The target was a gamma-glutamylcyclotransferase family protein from Seleniivibrio.

Target sequence (residues unprefixed): MKKIFVYGSLMSGLDTDGNMNGAKLVHADCRTLHKYAMYIYEDYPFIFEGRSNYQIKGELYEVPADVLKHLDAYEGDFYFRKLAEIECGEETVSAFVYFGRGHFFGMKEVKGGDYRAFRGKDGN

Starting antibody Fv (heavy chain H:, light chain L:, each numbered sequentially): VH: QVQLVQSGPEVKKPGASVKVSCKASGYDILYEHMSWVRQAPGQGLEWLGWILALFGKTNYAQKFQGRVTMTTDTSTSTASMELRSLRSDDTAVYYCARTEVEIIESSGDVMAIGFDPWGQGTLVTVSS VL: DIQMTQSPVSLSASVGDRVTITCRASQSIGKNLNWYQQKPGRAPKLLIYYASNLHTGGPSRFSGRGSETEFSLTISSLQPEDFATYYCQQDSYDSWTFGQGTKLEIK

This is the structural model for those sequences.
Amino acid sequence: MKKIFVYGSLMSGLDTDGNMNGAKLVHADCRTLHKYAMYIYEDYPFIFEGRSNYQIKGELYEVPADVLKHLDAYEGDFYFRKLAEIECGEETVSAFVYFGRGHFFGMKEVKGGDYRAFRGKDGN
Amino acid sequence: QVQLVQSGPEVKKPGASVKVSCKASGYDILYEHMSWVRQAPGQGLEWLGWILALFGKTNYAQKFQGRVTMTTDTSTSTASMELRSLRSDDTAVYYCARTEVEIIESSGDVMAIGFDPWGQGTLVTVSS
Amino acid sequence: DIQMTQSPVSLSASVGDRVTITCRASQSIGKNLNWYQQKPGRAPKLLIYYASNLHTGGPSRFSGRGSETEFSLTISSLQPEDFATYYCQQDSYDSWTFGQGTKLEIK
């Protein structure tokens, strides 16, 4: 089992394609320890190092190796995976996180780094 | 160092098509917009459109809509522009150019800030 | 499409002169205007972006100003290597357009 932090379409209630089937939700209300910047393009959220704007809000899961392999294929060329520190209540854990690979024009910042809140304002 | 190297000159007859290629090095073309710009002899610059490979998106200038197709092959780091139904007034040097971006402090948004670098240009001559 | 009109179409000046080239947009483009230098037989080179920002490595004698519909490029002290054609370009809307160019000749 590997720990993964998700902040976008893989979160509970947003994963309509079942990409997280076989994953175990560990904590539903987490944030990255370090600050990043969140952007959106064509409904895809991306977080980037290099701009330390806010902590990214998201959820912590445990996933079997086969689910992690599926997620890497699903994220494809859009993202790369690396370890980051995640705050969940009073605990801090290392988990994998998918980061964007590059900036391009037309991306818009999701200020505050809360994709679920952003979706709630624009997606309903 | 970012560099764009284009295919060689082409001579075509009216009604034919031409495909100009542009090989990028020093960055990954999957993640950045590539524009195409042309310049007829003794004339100014004219933008044809851009492609963003990651999303398979294109945006063509209205004048060229229906005649131009822009594609990428990320495995070879190559962008291509095909112009169909050529006319003599399509004679020009065709450039590929990377669309540069910057994050604007006031909005936080990522916006285009012009073209750098440019390819060396490809002369396409259309004559009967 | 947004039309970009440059003035003058051509000009001659001496080394050391202060030169100003103007660019007018047919409708407001905010500050979404770039300037390029093109020497004969070469690709254009980005000089100024977002109306007033000098592109990395550009000479400090070049400056840009303006917003909305009226823009200018100024060379504070003309050098022999500044002989070129200069283009403005807008990127505010879906269809991007260039001015017709200004040819700068050294007396």

Nothing was measured at the bench; all structures and effects on binding are computed predictions.

## Mutant 1: H:L52

With L to K at position H:52, the binder was expected to bind far less tightly than the starting design, which stayed as the template. The leucine had rested against the target's Y41 and F104. The mutant could not be placed on the target with confidence, so its contacts are unknown, but burying a charge between aromatic rings was probably costly.

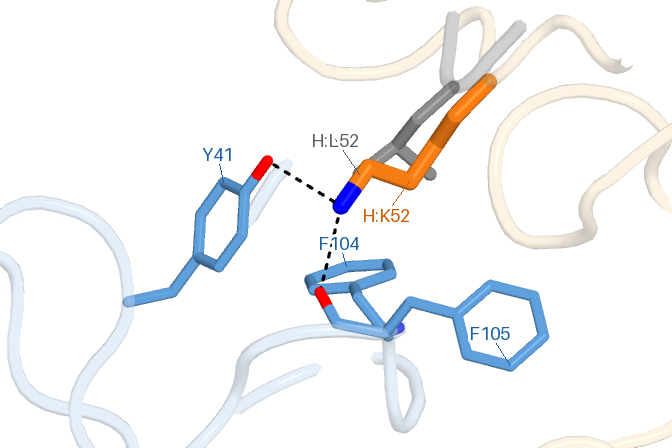
L to K at position H:52, with the old side chain gray, the new one orange, and target Y41, F104 and F105 blue. Each close-up shows one of several predicted models, with close polar atoms joined by dashes; some don't hold up in repeat predictions, and the text doesn't count them.

## Mutant 2: H:E102

Bearing E to S at position H:102, the binder was predicted to bind more strongly. Neither residue made steady contact with the target, and H:K57 and H:I103 lost their packing against E42 and H103, respectively, so the contacts did not explain the gain. This mutant became the template.

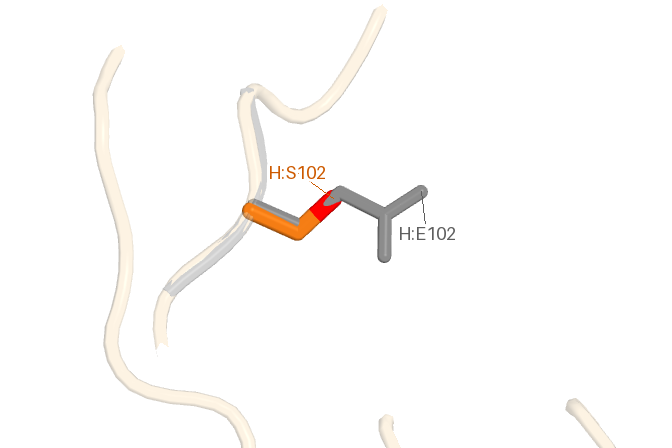
E to S at position H:102, with no target residue near enough to draw.

## Mutant 3: H:S107

The S to D swap at position H:107 was modelled as roughly neutral for binding and was not kept. Aspartate retained the backbone hydrogen bond to K111 and added a salt bridge with it, while H:K57 regained its packing against E42. The new carboxylate also lay near E109, whose repulsion may have cancelled the benefit.

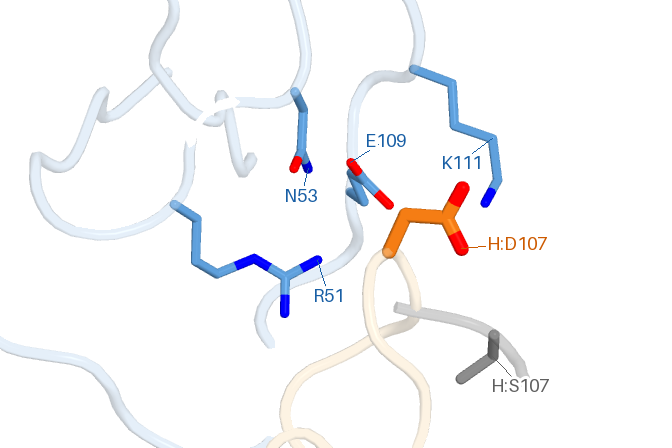
S to D at position H:107, with the old binder overlaid on the new pose beside target R51, N53, E109 and K111.

## Mutant 4: H:Y31

With Y to K at position H:31, much weaker binding was expected, and the template stood. This CDR-H1 tyrosine had hydrogen-bonded to the D77 backbone and to R101, against which it also lay. Lysine kept the D77 bond and touched both residues, but replaced the R101 bond with a close approach of positive charges, the likely problem. Elsewhere, H:I103 regained contact with H103 and H:S107 lost its bond to K111.

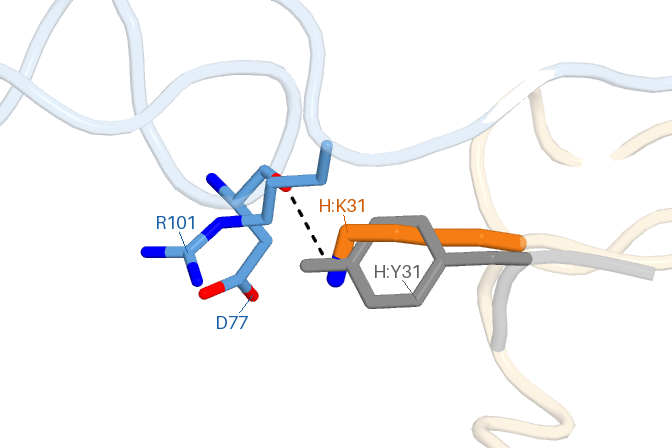
Y to K at position H:31, beside target D77 and R101.

## Mutant 5: H:L54

Carrying L to M at position H:54, the binder was predicted to bind less strongly, so leucine stayed. It had fitted against D77, F78 and F104. Methionine kept the aromatic partners but exchanged D77 for F46, while H:F55 lost F46 and H:I103 picked up H103. The longer side chain may have competed with its CDR-H2 neighbour for space.

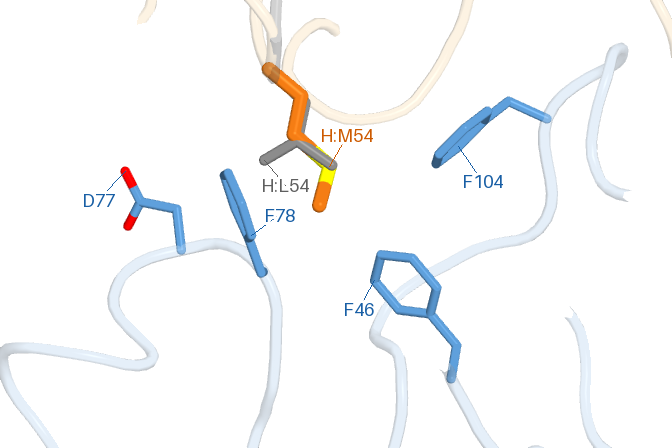
L to M at position H:54, among target F46, D77, F78 and F104.

## Mutant 6: H:L54

The L to F swap at position H:54 badly hurt predicted binding and was dropped. Like methionine, phenylalanine met F46, F78 and F104 but left D77. Hydrophobicity alone seemed insufficient here, and leucine's compact, branched shape probably fitted best.

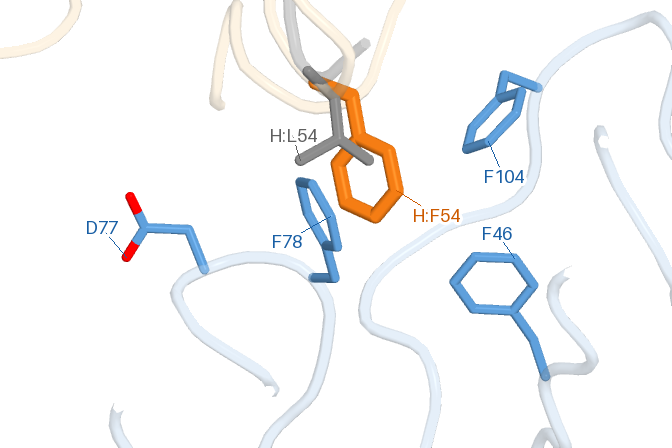
L to F at position H:54, among target F46, D77, F78 and F104.

## Mutant 7: H:Y31

With Y to F at position H:31, the binder was expected to bind less tightly, and tyrosine was retained. The ring still lay against R101, but removing the hydroxyl removed the hydrogen bonds to R101 and the D77 backbone. H:F55 also lost contact with E42, while H:I103 gained H103. Together with the lysine result, this suggested that the site favored an uncharged side chain able to hydrogen-bond.

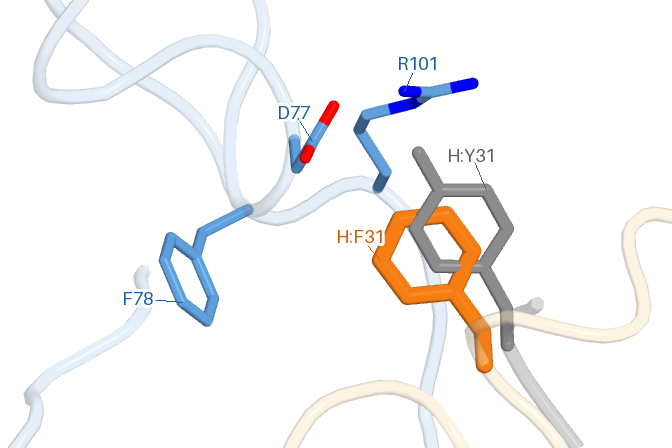
Y to F at position H:31, beside target D77, F78 and R101.

## Mutant 8: L:W96

Bearing W to Y at position L:96, the binder was computed to bind less strongly, leaving the template unchanged. The CDR-L3 tryptophan had pressed against F105, which tyrosine only grazed. The larger ring was probably needed to span the gap, although H:F55 also lost contact with F46.

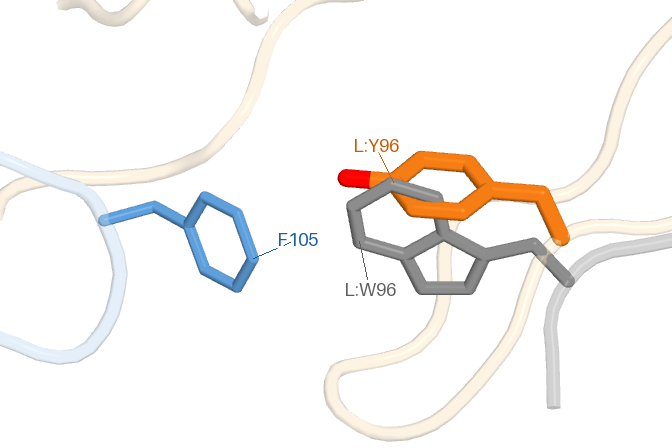
W to Y at position L:96, next to target F105.

## Mutant 9: H:V101

The V to S swap at position H:101 was predicted to help binding. Serine preserved valine's contacts with F104 and F105 and added a hydrogen bond to the F105 backbone. A small hydroxyl apparently satisfied a polar main-chain group within this aromatic patch without giving up the packing. The swap joined H:S102 in the template.

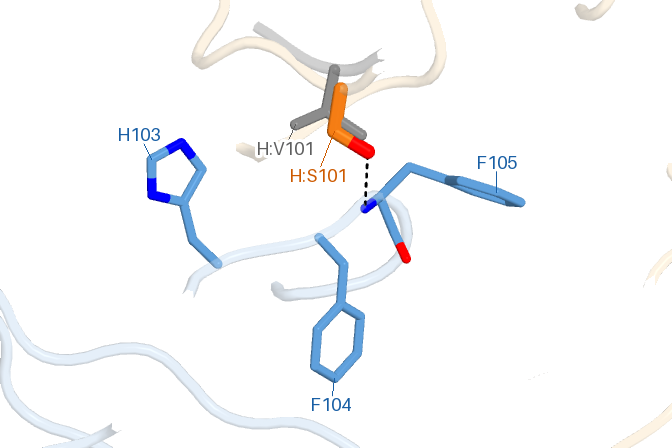
V to S at position H:101, beside target H103, F104 and F105.

## Mutant 10: H:L54

With L to F at position H:54, now on the updated template, the binder was expected to bind less tightly. Phenylalanine again kept F78 and F104 and traded D77 for F46. The penalty was milder this time but pointed to the same shape preference, and leucine stayed.

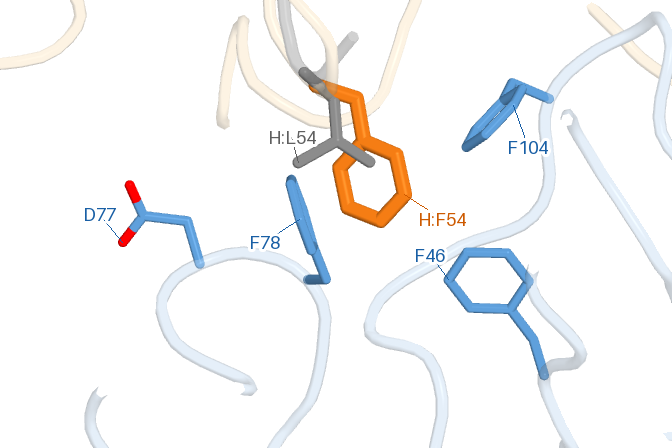
L to F at position H:54, with target F46, D77, F78 and F104.

## Mutant 11: H:I104

Carrying I to L at position H:104, the binder had about the same predicted binding strength. Although in CDR-H3, neither side chain steadily touched the target, so moving the branch point presumably mattered little. The template kept isoleucine.

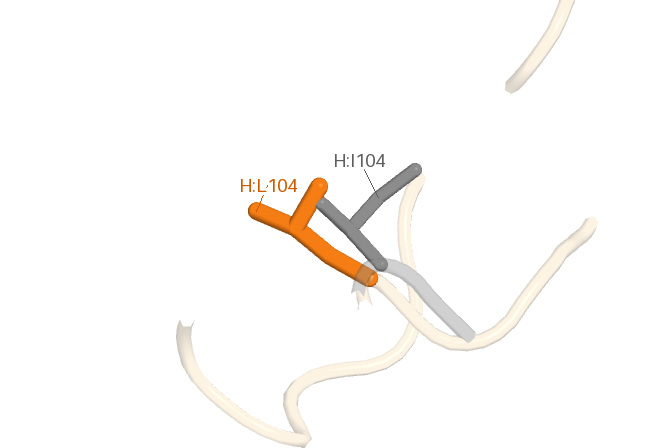
I to L at position H:104, with no target residue close enough to show.

## Mutant 12: H:I103

The I to S swap at position H:103 helped modelled binding. Isoleucine had leaned on Y39, R51 and H103 in the template. Serine instead hydrogen-bonded to Y39 and, through its own backbone, to R51, while H:Y31 gained contact with G102. The polar groups of Y39 and R51 seemed better served by hydrogen bonds than by hydrocarbon bulk. This mutant became the template.

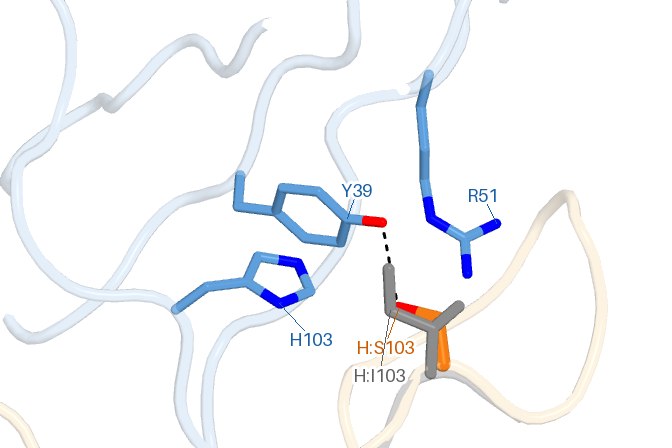
I to S at position H:103, beside target Y39, R51 and H103.

## Mutant 13: H:I104

With I to L at position H:104, now next to H:S103, the binder was expected to bind about as tightly. Neither isomer made lasting contact with the target in this setting either, and the swap was not carried forward.

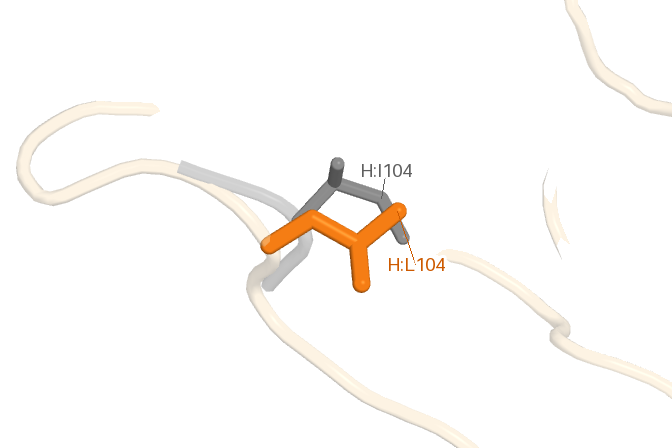
I to L at position H:104, with no target residue in drawing range.

## Mutant 14: H:F55

Bearing F to E at position H:55, the binder was predicted to bind far less strongly, and the template stood. Phenylalanine had nestled among Y41, E42, Y44, F46, F78 and F104. Glutamate kept only the F78 packing and brought its negative charge close to E42. The vacated aromatic pocket and the repulsion probably both contributed.

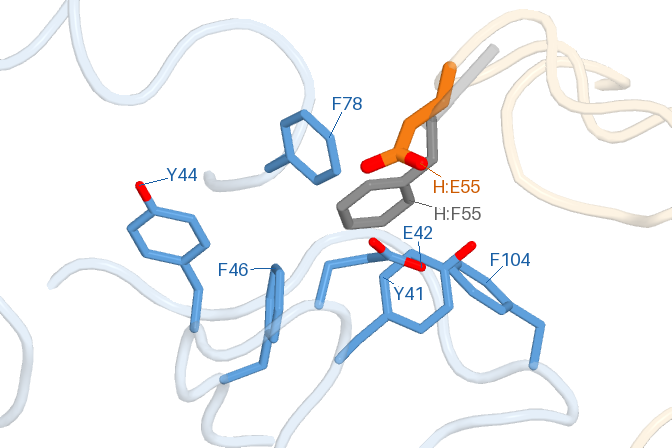
F to E at position H:55, among target Y41, E42, Y44, F46, F78 and F104.

## Mutant 15: L:S95

The S to L swap at position L:95 was computed to be about neutral for binding and was not adopted. Unlike neighbouring L:W96, neither residue steadily engaged the target, so the added hydrophobic surface apparently found no partner.

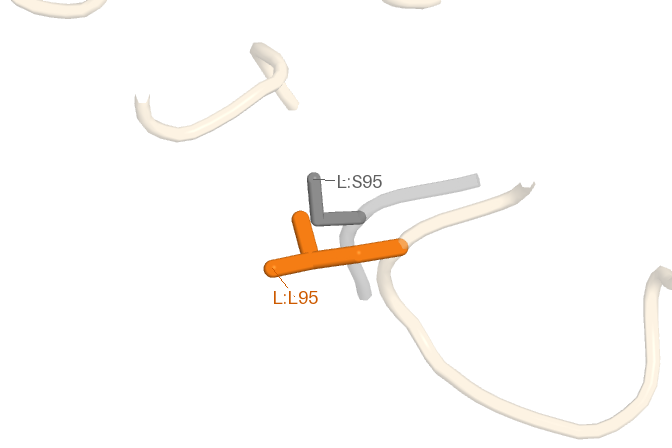
S to L at position L:95, with no target residue near enough to draw.

## Mutant 16: L:K31

With K to S at position L:31, binding was expected to be essentially unchanged. This CDR-L1 position had no stable target contact before or after, which may be why losing the charge mattered little. The template kept lysine.

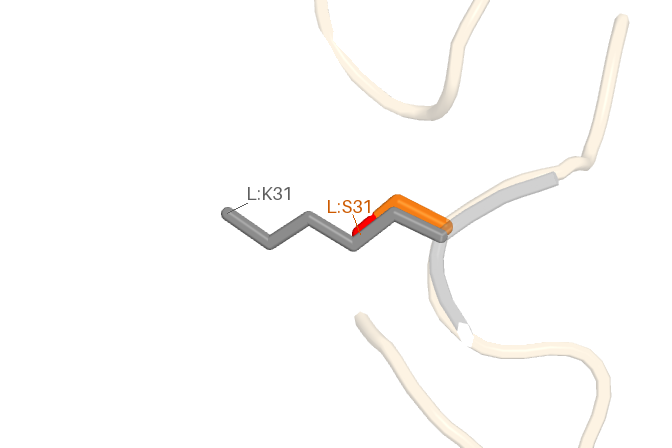
K to S at position L:31, with no target residue close enough to show.

## Final design

Mutant 12 was the best overall, with far better predicted binding than the start. It combined V to S at position H:101, E to S at position H:102 and I to S at position H:103.

Final sequence: VH: QVQLVQSGPEVKKPGASVKVSCKASGYDILYEHMSWVRQAPGQGLEWLGWILALFGKTNYAQKFQGRVTMTTDTSTSTASMELRSLRSDDTAVYYCARTESSSIESSGDVMAIGFDPWGQGTLVTVSS VL: DIQMTQSPVSLSASVGDRVTITCRASQSIGKNLNWYQQKPGRAPKLLIYYASNLHTGGPSRFSGRGSETEFSLTISSLQPEDFATYYCQQDSYDSWTFGQGTKLEIK

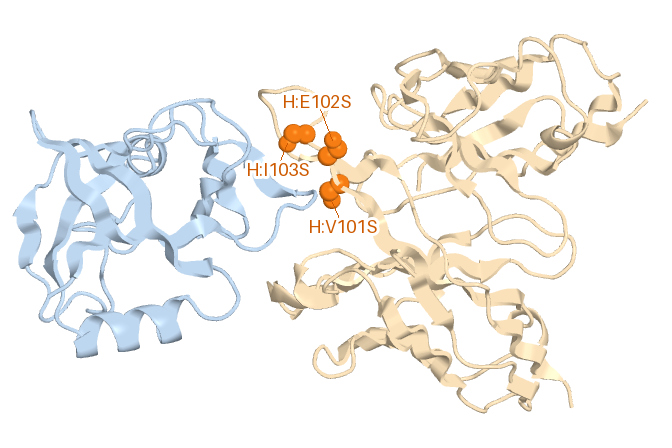
The whole final complex, with the target pale blue, the binder pale orange, and side chains that differ from the start as orange spheres.

## What the target wants

The predictions favored close-fitting hydrophobic side chains against the target's aromatic surface: leucine at H:52 and H:54 and phenylalanine at H:55 around Y41, F78 and F104, and tryptophan at L:96 against F105. They preferred tyrosine at H:31, which in the final design lay against R101 and G102 and bonded to the D77 backbone. In CDR-H3, they favored small hydrogen-bonding serines at H:101 and H:103, and serine over glutamate at H:102 for unclear reasons.

Other interface positions were never varied. H:H33, H:W50, H:T99 and H:A112 surrounded F105, while H:V110 sat against Y39, H103, F104 and F105 and paired backbones with G106 and M107. H:K57 and H:D109 formed salt bridges with E42 and K108, respectively, and the stretch from H:E105 to H:G108 hydrogen-bonded to R51, N53 and E109.

The predictions argued against charges in the aromatic patch, a positive charge beside R101, losing the H:Y31 hydroxyl, longer or bulkier residues at H:54, and a smaller ring at L:96. The swaps tried at H:104, H:107, L:31 and L:95 made little predicted difference.